Mutations in a nanobody directed against a Bacteroidota acylphosphatase

The site on this Bacteroidota acylphosphatase spans a helix and the neighbouring strands, where charged side chains, histidines, small hydrophobic residues and exposed backbone lie close together. A binder has to cover the nonpolar parts while providing partners for the polar groups it shields from water. All structures and effects described here are computed, so a prediction rather than an experiment decides how each variant fares.

Target sequence: MIQSIQLVITGRVQGVFYRASMRDKAEALGASGFVQNREDGSVYAEIEGEAQVLGKLIDWCHAGPAGARVDGVKATHQPAKGYQGFAIRRS

Starting nanobody: QVQLVESGGGLVQAEGSLRLSCLVSGDVNILLQLGWYRQAPGKQREFVARIGYSGAITYADSVRGRFTISKDNSKKTLYLQMGSLQPEDTAVYYCRLWGDRTYWGQGTQVTVSS

This is the structural model for those sequences.
Amino acid sequence: MIQSIQLVITGRVQGVFYRASMRDKAEALGASGFVQNREDGSVYAEIEGEAQVLGKLIDWCHAGPAGARVDGVKATHQPAKGYQGFAIRRS
Amino acid sequence: QVQLVESGGGLVQAEGSLRLSCLVSGDVNILLQLGWYRQAPGKQREFVARIGYSGAITYADSVRGRFTISKDNSKKTLYLQMGSLQPEDTAVYYCRLWGDRTYWGQGTQVTVSS
């Protein structure tokens, strides 16, 4: 069963390769969706896949890449959107 | 408002067992990562165990093989089954939730006598 989850990731998470690292992780796990930077300094993502896959991706999001300091990850369920692949979106 | 309440601590003899519980209450739609930390008198709070949303588990080396972390998402409860307890396991044990920010419980005392 495909789930869809919105993520708001806060901390020192921009300018540290977070989006590229998340895309690489999502692709390795087989998750779909997108990730983008927000003007308030947070990283926003929507992720889709099997619960097991999304759980692993969310666990990674709490750590992030080596340069990041992740202060929080807020996750919210949403209706599936049917994303194919995982993209970095520019604003 | 998220609250964490630990229970199940107490006095136990060496080689004994205890089961700790942590009830998560409040507006939490997803239990992302939960874990246990402990703080012995005069020491820094140290990591004990963590269970992720996926069910992935990490233990501190000092407790691997003796402690088992688990969770029940339907009851919003985190567990720590502690076996083969030794006096050096004496500490206040804290539940932690990694959510939109870090949440801590008030702690429950575990005392292991020789």
């Amino acid at each position: 069963m495909i789930q869809s989850i919105q993520l708001v990731i806060t901390g020192r998470v921009q300018g540290v390769f977070y989006r590229a690292s998340m895309r690489d992780k999502a692709e390795a796990l087989g998750a779909s969706g997108f990730v983008q930077n927000r003007e308030d300094g947070s990283v926003y993502a929507e992720i889709e896949g099997e619960a097991q896959v999304l759980g692993k991706l969310i666990d990674w999001c709490h750590a992030g890449p080596a340069g990041a300091r992740v202060d929080g990850v807020k996750a919210t369920h949403q209706p599936a959107k049917g994303y194919q692949g995982f993209a970095i979106r520019r604003s | 408002q998220v609250q964490l309440v630990e229970s199940g601590g107490g006095l136990v003899q060496a080689e004994g067992s205890l089961r700790l519980s942590c009830l998560v209450s409040g507006d939490v739609n997803i239990l992302l990562q939960l874990g246990w930390y402990r703080q012995a008198p005069g020491k820094q709070r140290e990591f004990v165990a963590r269970i992720g949303y996926s069910g992935a588990i990490t233990y501190a080396d000092s407790v691997r093989g003796r402690f088992t972390i688990s969770k029940d998402n339907s009851k919003k409860t985190l567990y720590l089954q502690m076996g083969s307890l030794q006096p050096e396991d004496t500490a206040v044990y804290y539940c932690r939730l990694w959510g939109d920010r870090t949440y801590w419980g008030q702690g429950t005392q575990v005392t292991v006598s020789s």

Residues are numbered sequentially along each chain, not by an antibody scheme. Every mutation is in the nanobody, and each variant is compared with the parent, the best design up to that point.

In the starting model, I30 and L32 of CDR1 rest against the target's A75, I30 also reaches its H77, and Q33 meets its H62. Y53 and S54 of CDR2 lie along the target helix and hydrogen-bond to its D59. In CDR3, G99 pairs backbone to backbone with target V73, and D100 lies against target K74.

G99M/D100Q, in CDR3, is predicted to weaken binding. The variant cannot be placed reliably on the target, so its contacts are unknown. Methionine may restrict the backbone that pairs with target V73, and glutamine removes a negative charge beside target K74, but the two effects cannot be separated.

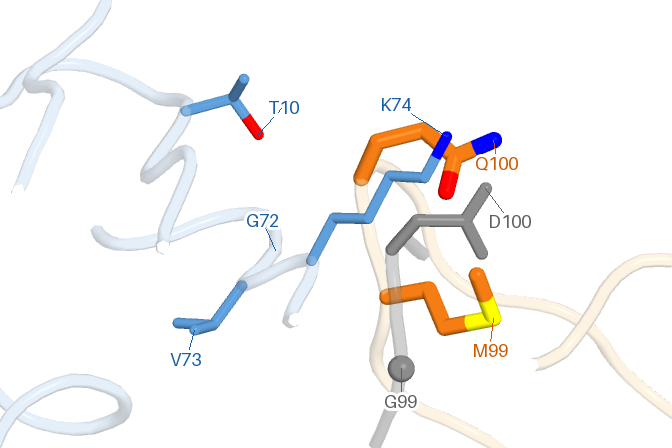
G99M/D100Q near target T10, G72, V73 and K74, with old side chains in gray, new ones in orange and target residues in blue. Each close-up shows one of several predicted models, with close polar atoms joined by dashes; the discussion ignores those that don't recur across predictions.

With W98Q, also in CDR3, computed binding goes down. The tryptophan only grazes target H62, yet replacing it with a smaller, polar side chain leaves the complex without a dependable model. The contacts do not explain the loss, and the starting design remains the parent.

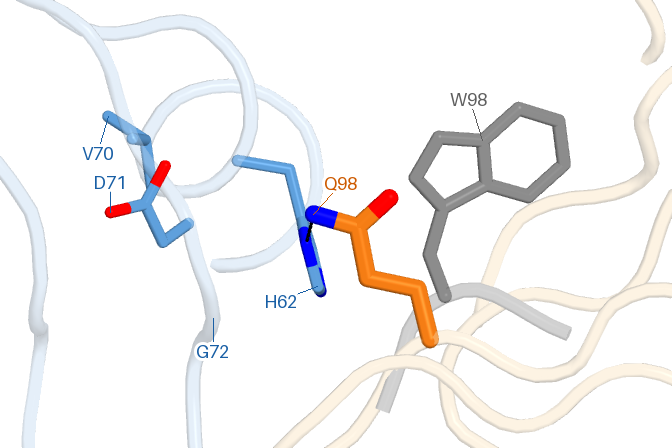
W98Q beside target H62, V70, D71 and G72.

Predicted affinity falls sharply with S54R in CDR2. The serine sits against target G55 and K56 and hydrogen-bonds to D59, whereas the arginine variant has no well-defined position. A long, positive side chain probably fits poorly so close to the helix and its lysine.

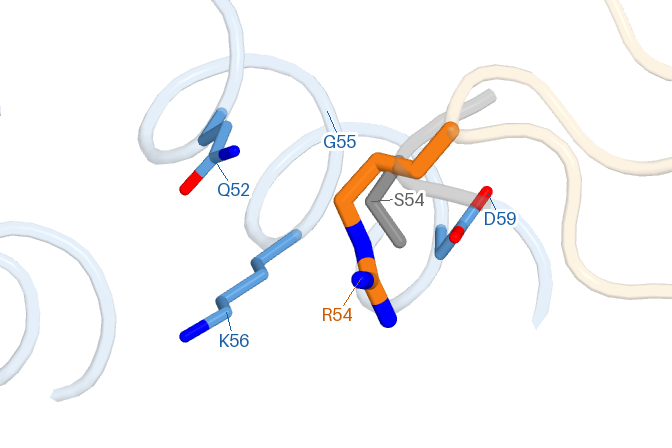
S54R with target Q52, G55, K56 and D59.

L31Y/S54T is predicted to strengthen binding greatly and becomes the parent. In CDR1, L31 makes no consistent contact, but Y31 lies against target I5, I58, A75 and H77, hydrogen-bonds to H77, and bonds through its backbone to H62. Tyrosine plausibly suits this patch because its ring covers nonpolar side chains while its hydroxyl offers a polar partner. T54 keeps the serine's contacts and adds a backbone hydrogen bond to target D59.

Elsewhere, the nanobody's I30 leaves target A75 and H77, W98 settles against target H62, and T102 forms backbone and side-chain hydrogen bonds to the main chain of target D71. This variant alone cannot divide the credit between its mutations.

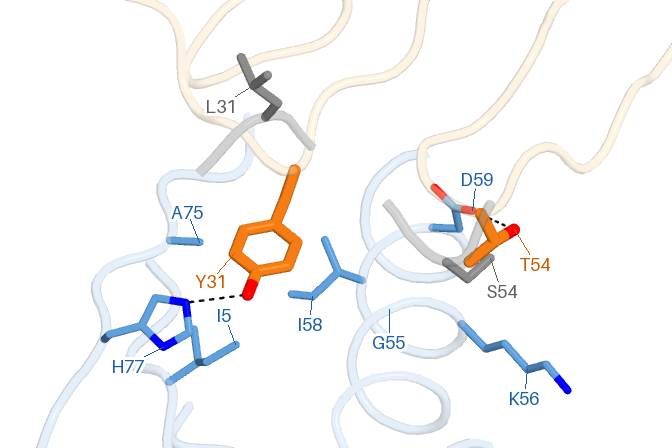
L31Y/S54T among target I5, G55, K56, I58, D59, A75 and H77.

For N29S/Q33V, in CDR1, predicted affinity is lower. In the parent, Q33 hydrogen-bonds to both the side chain and backbone of target D59. Valine still touches target H62 but cannot make those bonds, and the backbone bond from Y31 to that histidine also disappears. S29 loses the asparagine's faint contact with target A75. The missing polar contacts are a possible cause, though neither mutation is tested alone.

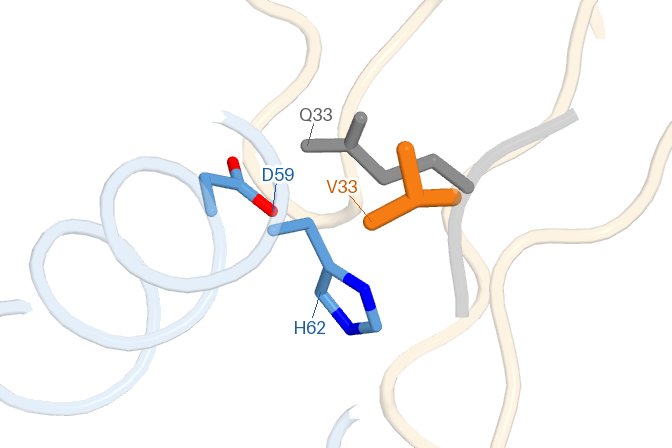
Q33V next to target D59 and H62.

W98Q, now made on the parent carrying Y31 and T54, raises predicted affinity and is carried forward. Where tryptophan simply rests on target H62, the glutamine hydrogen-bonds to its side chain and backbone and also reaches V70 and D71. The gain comes even though Q33 loses its bonds to target D59. The same mutation is unfavorable in the starting design, which suggests that the amide pays off only when the rest of the interface holds it in position.

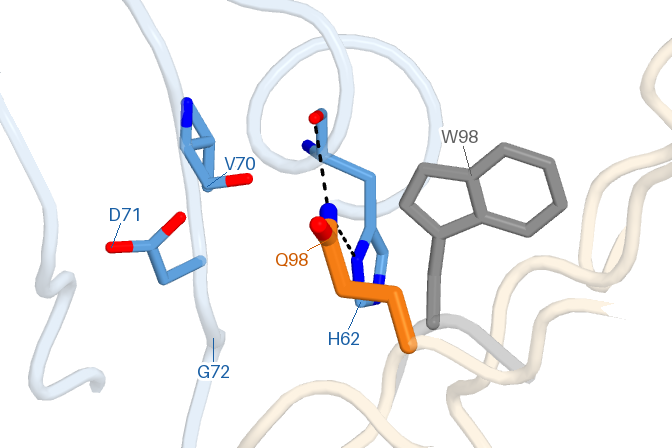
W98Q with target H62, V70, D71 and G72.

Computed binding goes up with L32I/G52L, which becomes the parent. I32 in CDR1 remains, like the leucine, at the fringe of target H62. In CDR2, L52 adds a side chain that lies against target D59, which glycine only skims. Q33 regains its hydrogen bonds to that aspartate, while Q98 draws away from target V70 and D71. A closer fit around the helix is a reasonable explanation, but the gain belongs to the pair.

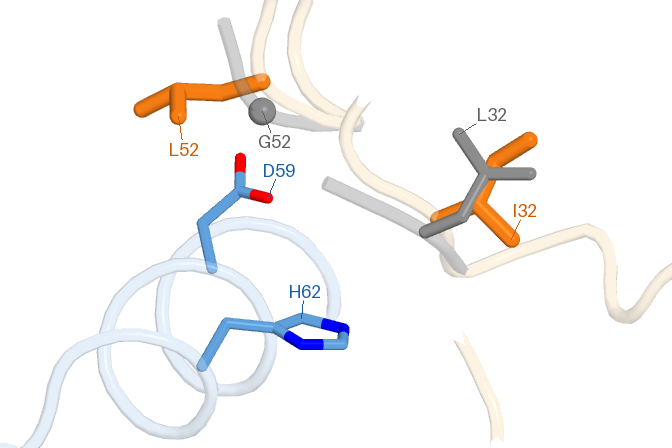
L32I/G52L beside target D59 and H62.

Y53R/Q98I is predicted to weaken binding severely, and no reliable complex emerges. The parent's Y53 covers target G55, where the absence of a side chain may favor a flat ring over a charged arginine. Isoleucine, for its part, cannot reproduce the hydrogen bonds from Q98 to target H62. Either mutation could be responsible.

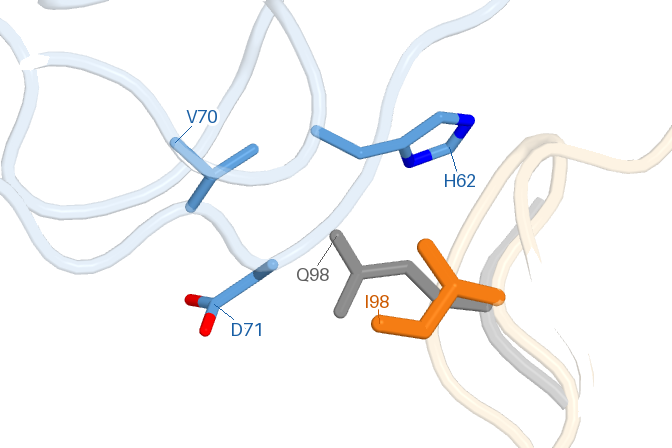
Q98I near target H62, V70 and D71, with the variant laid onto the parent's pose.

Q98L leaves predicted affinity essentially unchanged, and the parent keeps glutamine. Leucine gives up the hydrogen bonds to target H62 but rests against H62, D71 and G72, while Q33 again loses its bonds to target D59. The added packing appears to compensate, so position 98 need not be polar.

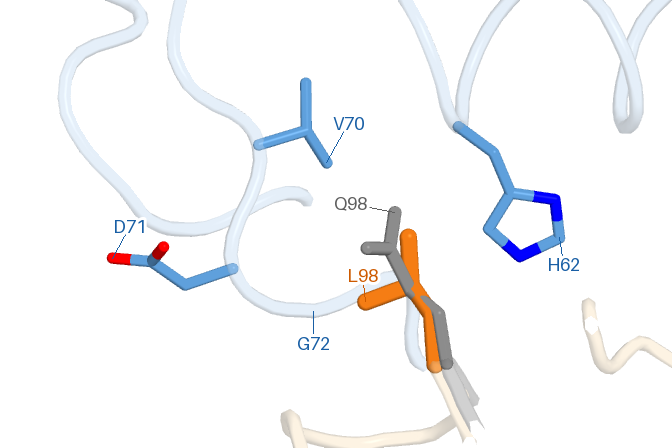
Q98L against target H62, V70, D71 and G72.

With the reversion Y31L, computed binding drops steeply and the nanobody's placement becomes uncertain. This single mutation isolates the tyrosine and shows how much the modelled complex depends on it. Leucine is hydrophobic too, but probably lacks the reach to span target I5, I58, A75 and H77, and it has no hydroxyl to offer H77.

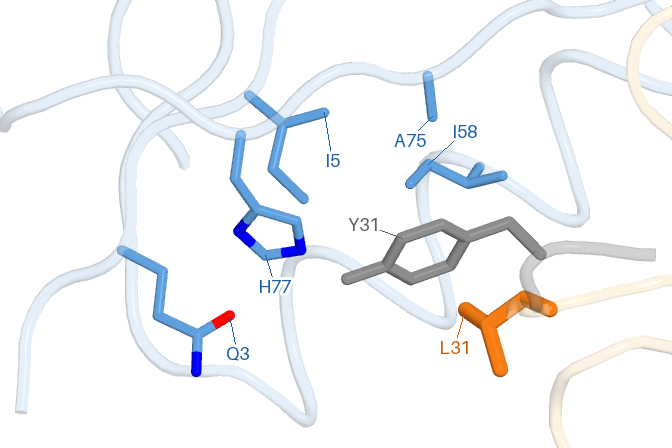
Y31L among target Q3, I5, I58, A75 and H77, with the variant superimposed on the parent's pose.

Predicted affinity is much lower for T54S/R96V. Serine preserves the hydrogen bonds to target D59 but loses the threonine's close fit against G55, K56 and D59, suggesting a role for the methyl group. In CDR3, V96 loses the arginine's slight contact with target V70, and nearby Q98 detaches from target H62 altogether. Both sides of the interface are disturbed, so neither mutation can take the blame alone.

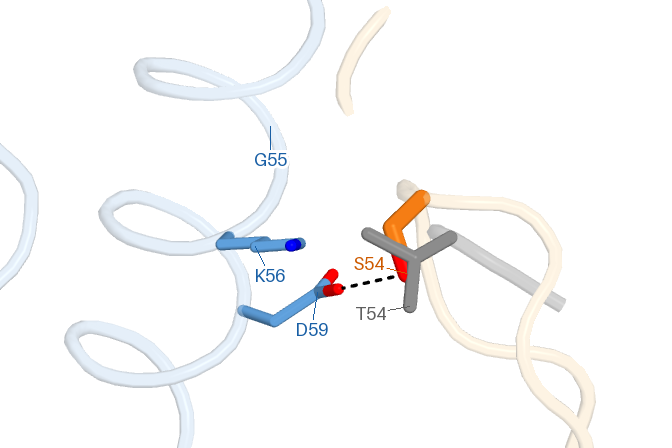
T54S beside target G55, K56 and D59.

Y31F/T102N brings a large fall in predicted affinity. Phenylalanine still covers target I5, I58 and A75, adds G55 and keeps the backbone bond to H62, but it loses all contact with H77. The nanobody's I30 returns to target A75 and H77. In CDR3, N102 retains backbone pairing with target D71 but not the threonine's side-chain bond. Each mutation removes a hydrogen-bonding hydroxyl, and either or both may matter.

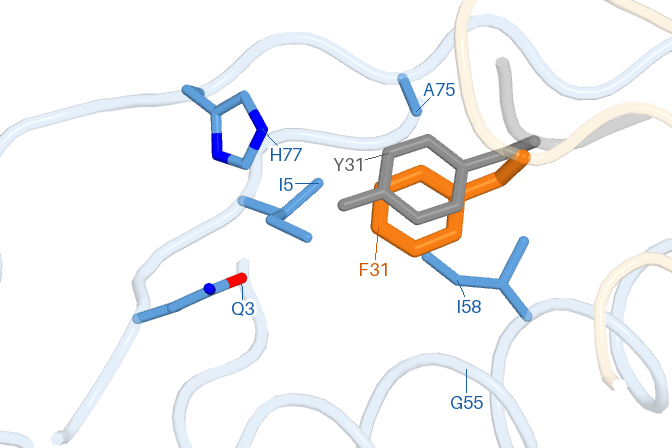
Y31F with target Q3, I5, G55, I58, A75 and H77.

Computed binding goes down markedly with Y31E/D100N, which yields no trustworthy model of the complex. Glutamate would bring a charge to the largely nonpolar patch that the tyrosine covers, while asparagine would remove the charge next to target K74. Both are chemically plausible liabilities.

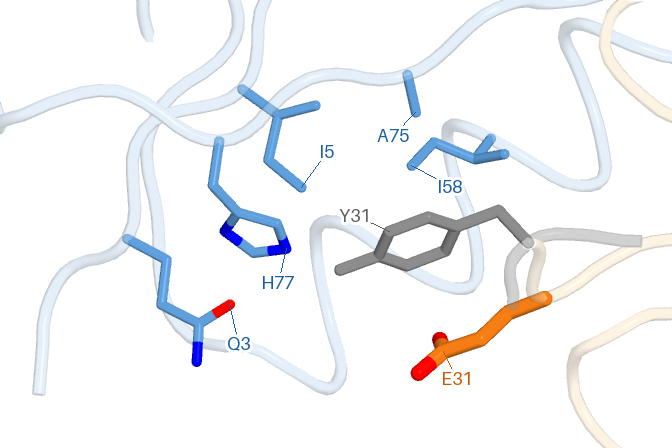
Y31E near target Q3, I5, I58, A75 and H77, with the variant laid onto the parent's pose.

Q98Y/G99N is predicted to weaken binding substantially, again leaving the docking uncertain. Tyrosine is much bulkier than the glutamine beside target H62, though tryptophan is accommodated there in earlier parents. Asparagine may disturb the backbone pairing of G99 with target V73. Neither effect is isolated.

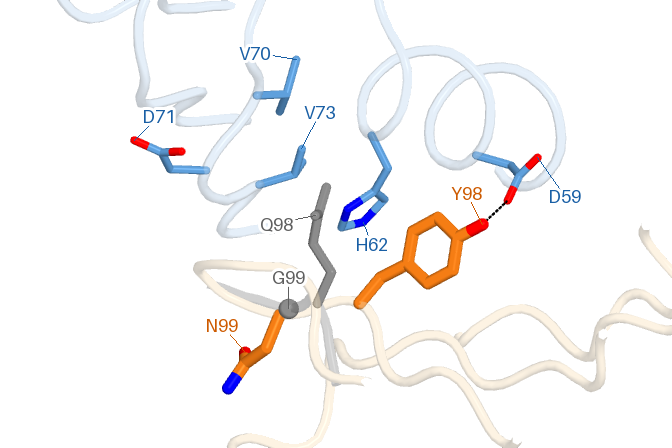
Q98Y/G99N with target D59, H62, V70, D71 and V73.

For D100P alone, predicted affinity falls a long way, and the variant finds no convincing position. Proline removes the carboxylate beside target K74 and also constrains the backbone immediately after G99. It may therefore disrupt the pairing with the target strand as well as the local charge balance.

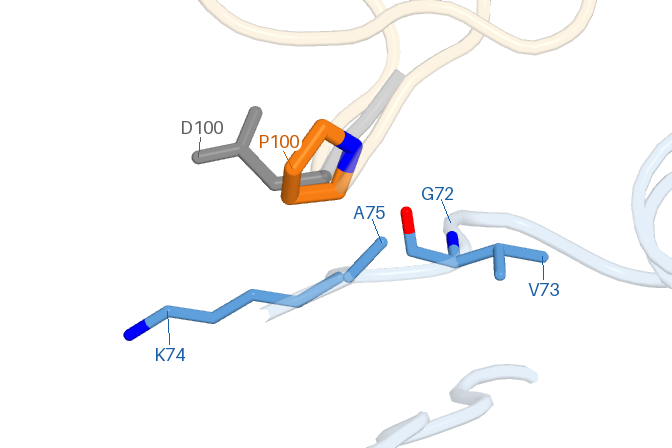
D100P near target G72, V73, K74 and A75, with the variant overlaid on the parent's pose.

I32R/R101L makes no appreciable difference to computed binding and is not adopted. Residue 32 stays at the margin of target H62, and residue 101, in CDR3, at the margin of target D71 and G72. Exchanging hydrophobic and charged side chains is probably tolerated because neither position is closely engaged.

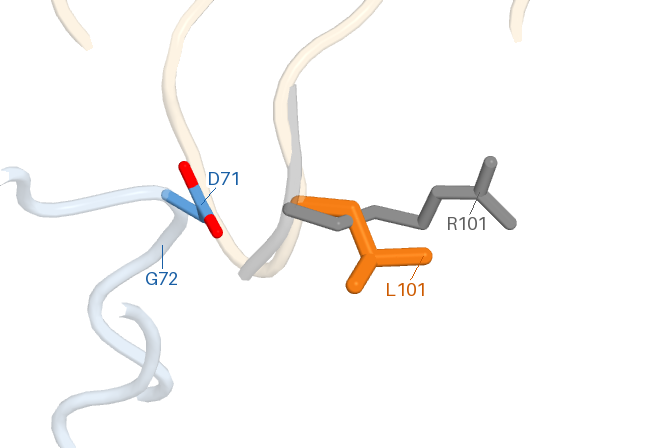
R101L beside target D71 and G72.

With T54S/R96I, predicted affinity is far lower, and the complex cannot be modelled with confidence. As in T54S/R96V, the threonine's methyl group is lost beside the target helix and a branched hydrophobic residue replaces the arginine near target V70. Because both variants alter both positions, their separate roles stay unresolved.

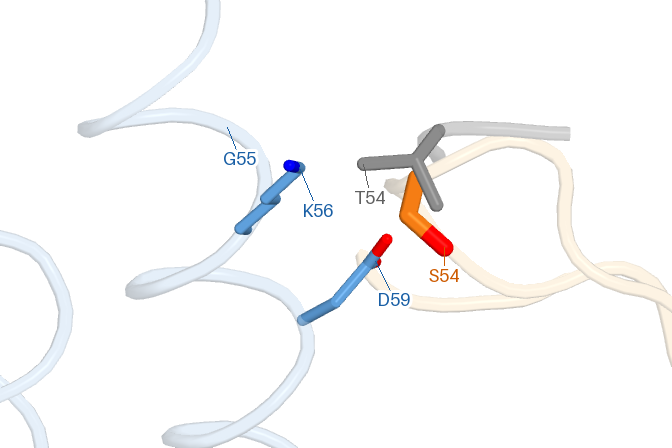
T54S near target G55, K56 and D59, with the variant laid onto the parent's pose.

D100Y lowers predicted affinity. The tyrosine lies against target K74 just as the aspartate does, so a lost contact does not explain the result. A likely reason is that the neutral ring cannot replace the attraction between carboxylate and lysine, although no salt bridge is established in the model.

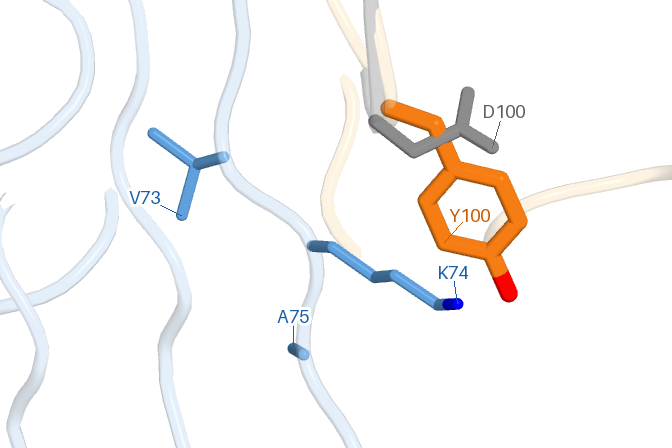
D100Y with target V73, K74 and A75.

N29I/Q98L is predicted to weaken binding considerably, with no dependable placement on the target. Q98L alone is neutral on this parent, which points to N29I or to the combination. N29 only brushes target K74 and A75, so its contacts give little explanation, and an effect on the shape of CDR1 is possible.

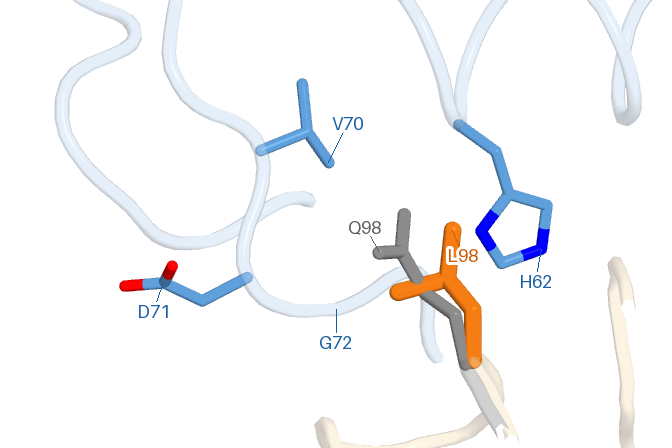
Q98L near target H62, V70, D71 and G72, with the variant superimposed on the parent's pose.

The best design overall carries L31Y/L32I/G52L/S54T/W98Q. Its interface is modelled with confidence, and its predicted affinity is far higher than that of the starting nanobody.

Final nanobody: QVQLVESGGGLVQAEGSLRLSCLVSGDVNIYIQLGWYRQAPGKQREFVARILYTGAITYADSVRGRFTISKDNSKKTLYLQMGSLQPEDTAVYYCRLQGDRTYWGQGTQVTVSS

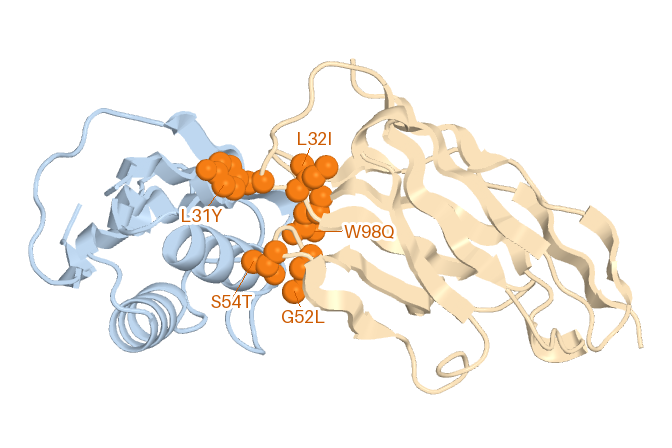
The whole final complex, with the target in pale blue, the nanobody in pale orange and the side chains that differ from the start as orange spheres.

The predictions favor a binder that grips the target's helix and strands together. The clearest preference is for tyrosine at nanobody position 31, with its ring over target I5, I58 and A75 and a hydrogen bond to H77. Along the helix, the favored design surrounds target D59 with hydrogen bonds from Q33, Y53 and T54 and packing from L52, although these residues are not individually shown to be essential. Once Y31 and T54 are present, position 98 does well with glutamine bonding to target H62, and leucine serves about equally. Along the strand, the predictions favor keeping G99 and T102 paired with the backbone of target V73 and D71, and an aspartate at position 100 beside target K74.

The mutations to avoid on their own evidence are leucine at nanobody position 31, proline or tyrosine at 100 and, at least in the starting design, arginine at 54. Replacements of N29, Q33, Y53, R96, G99 and T102 also warrant caution, though they fare poorly only in variants that carry a second mutation. The peripheral positions 32 and 101 appear to leave the most room for variation.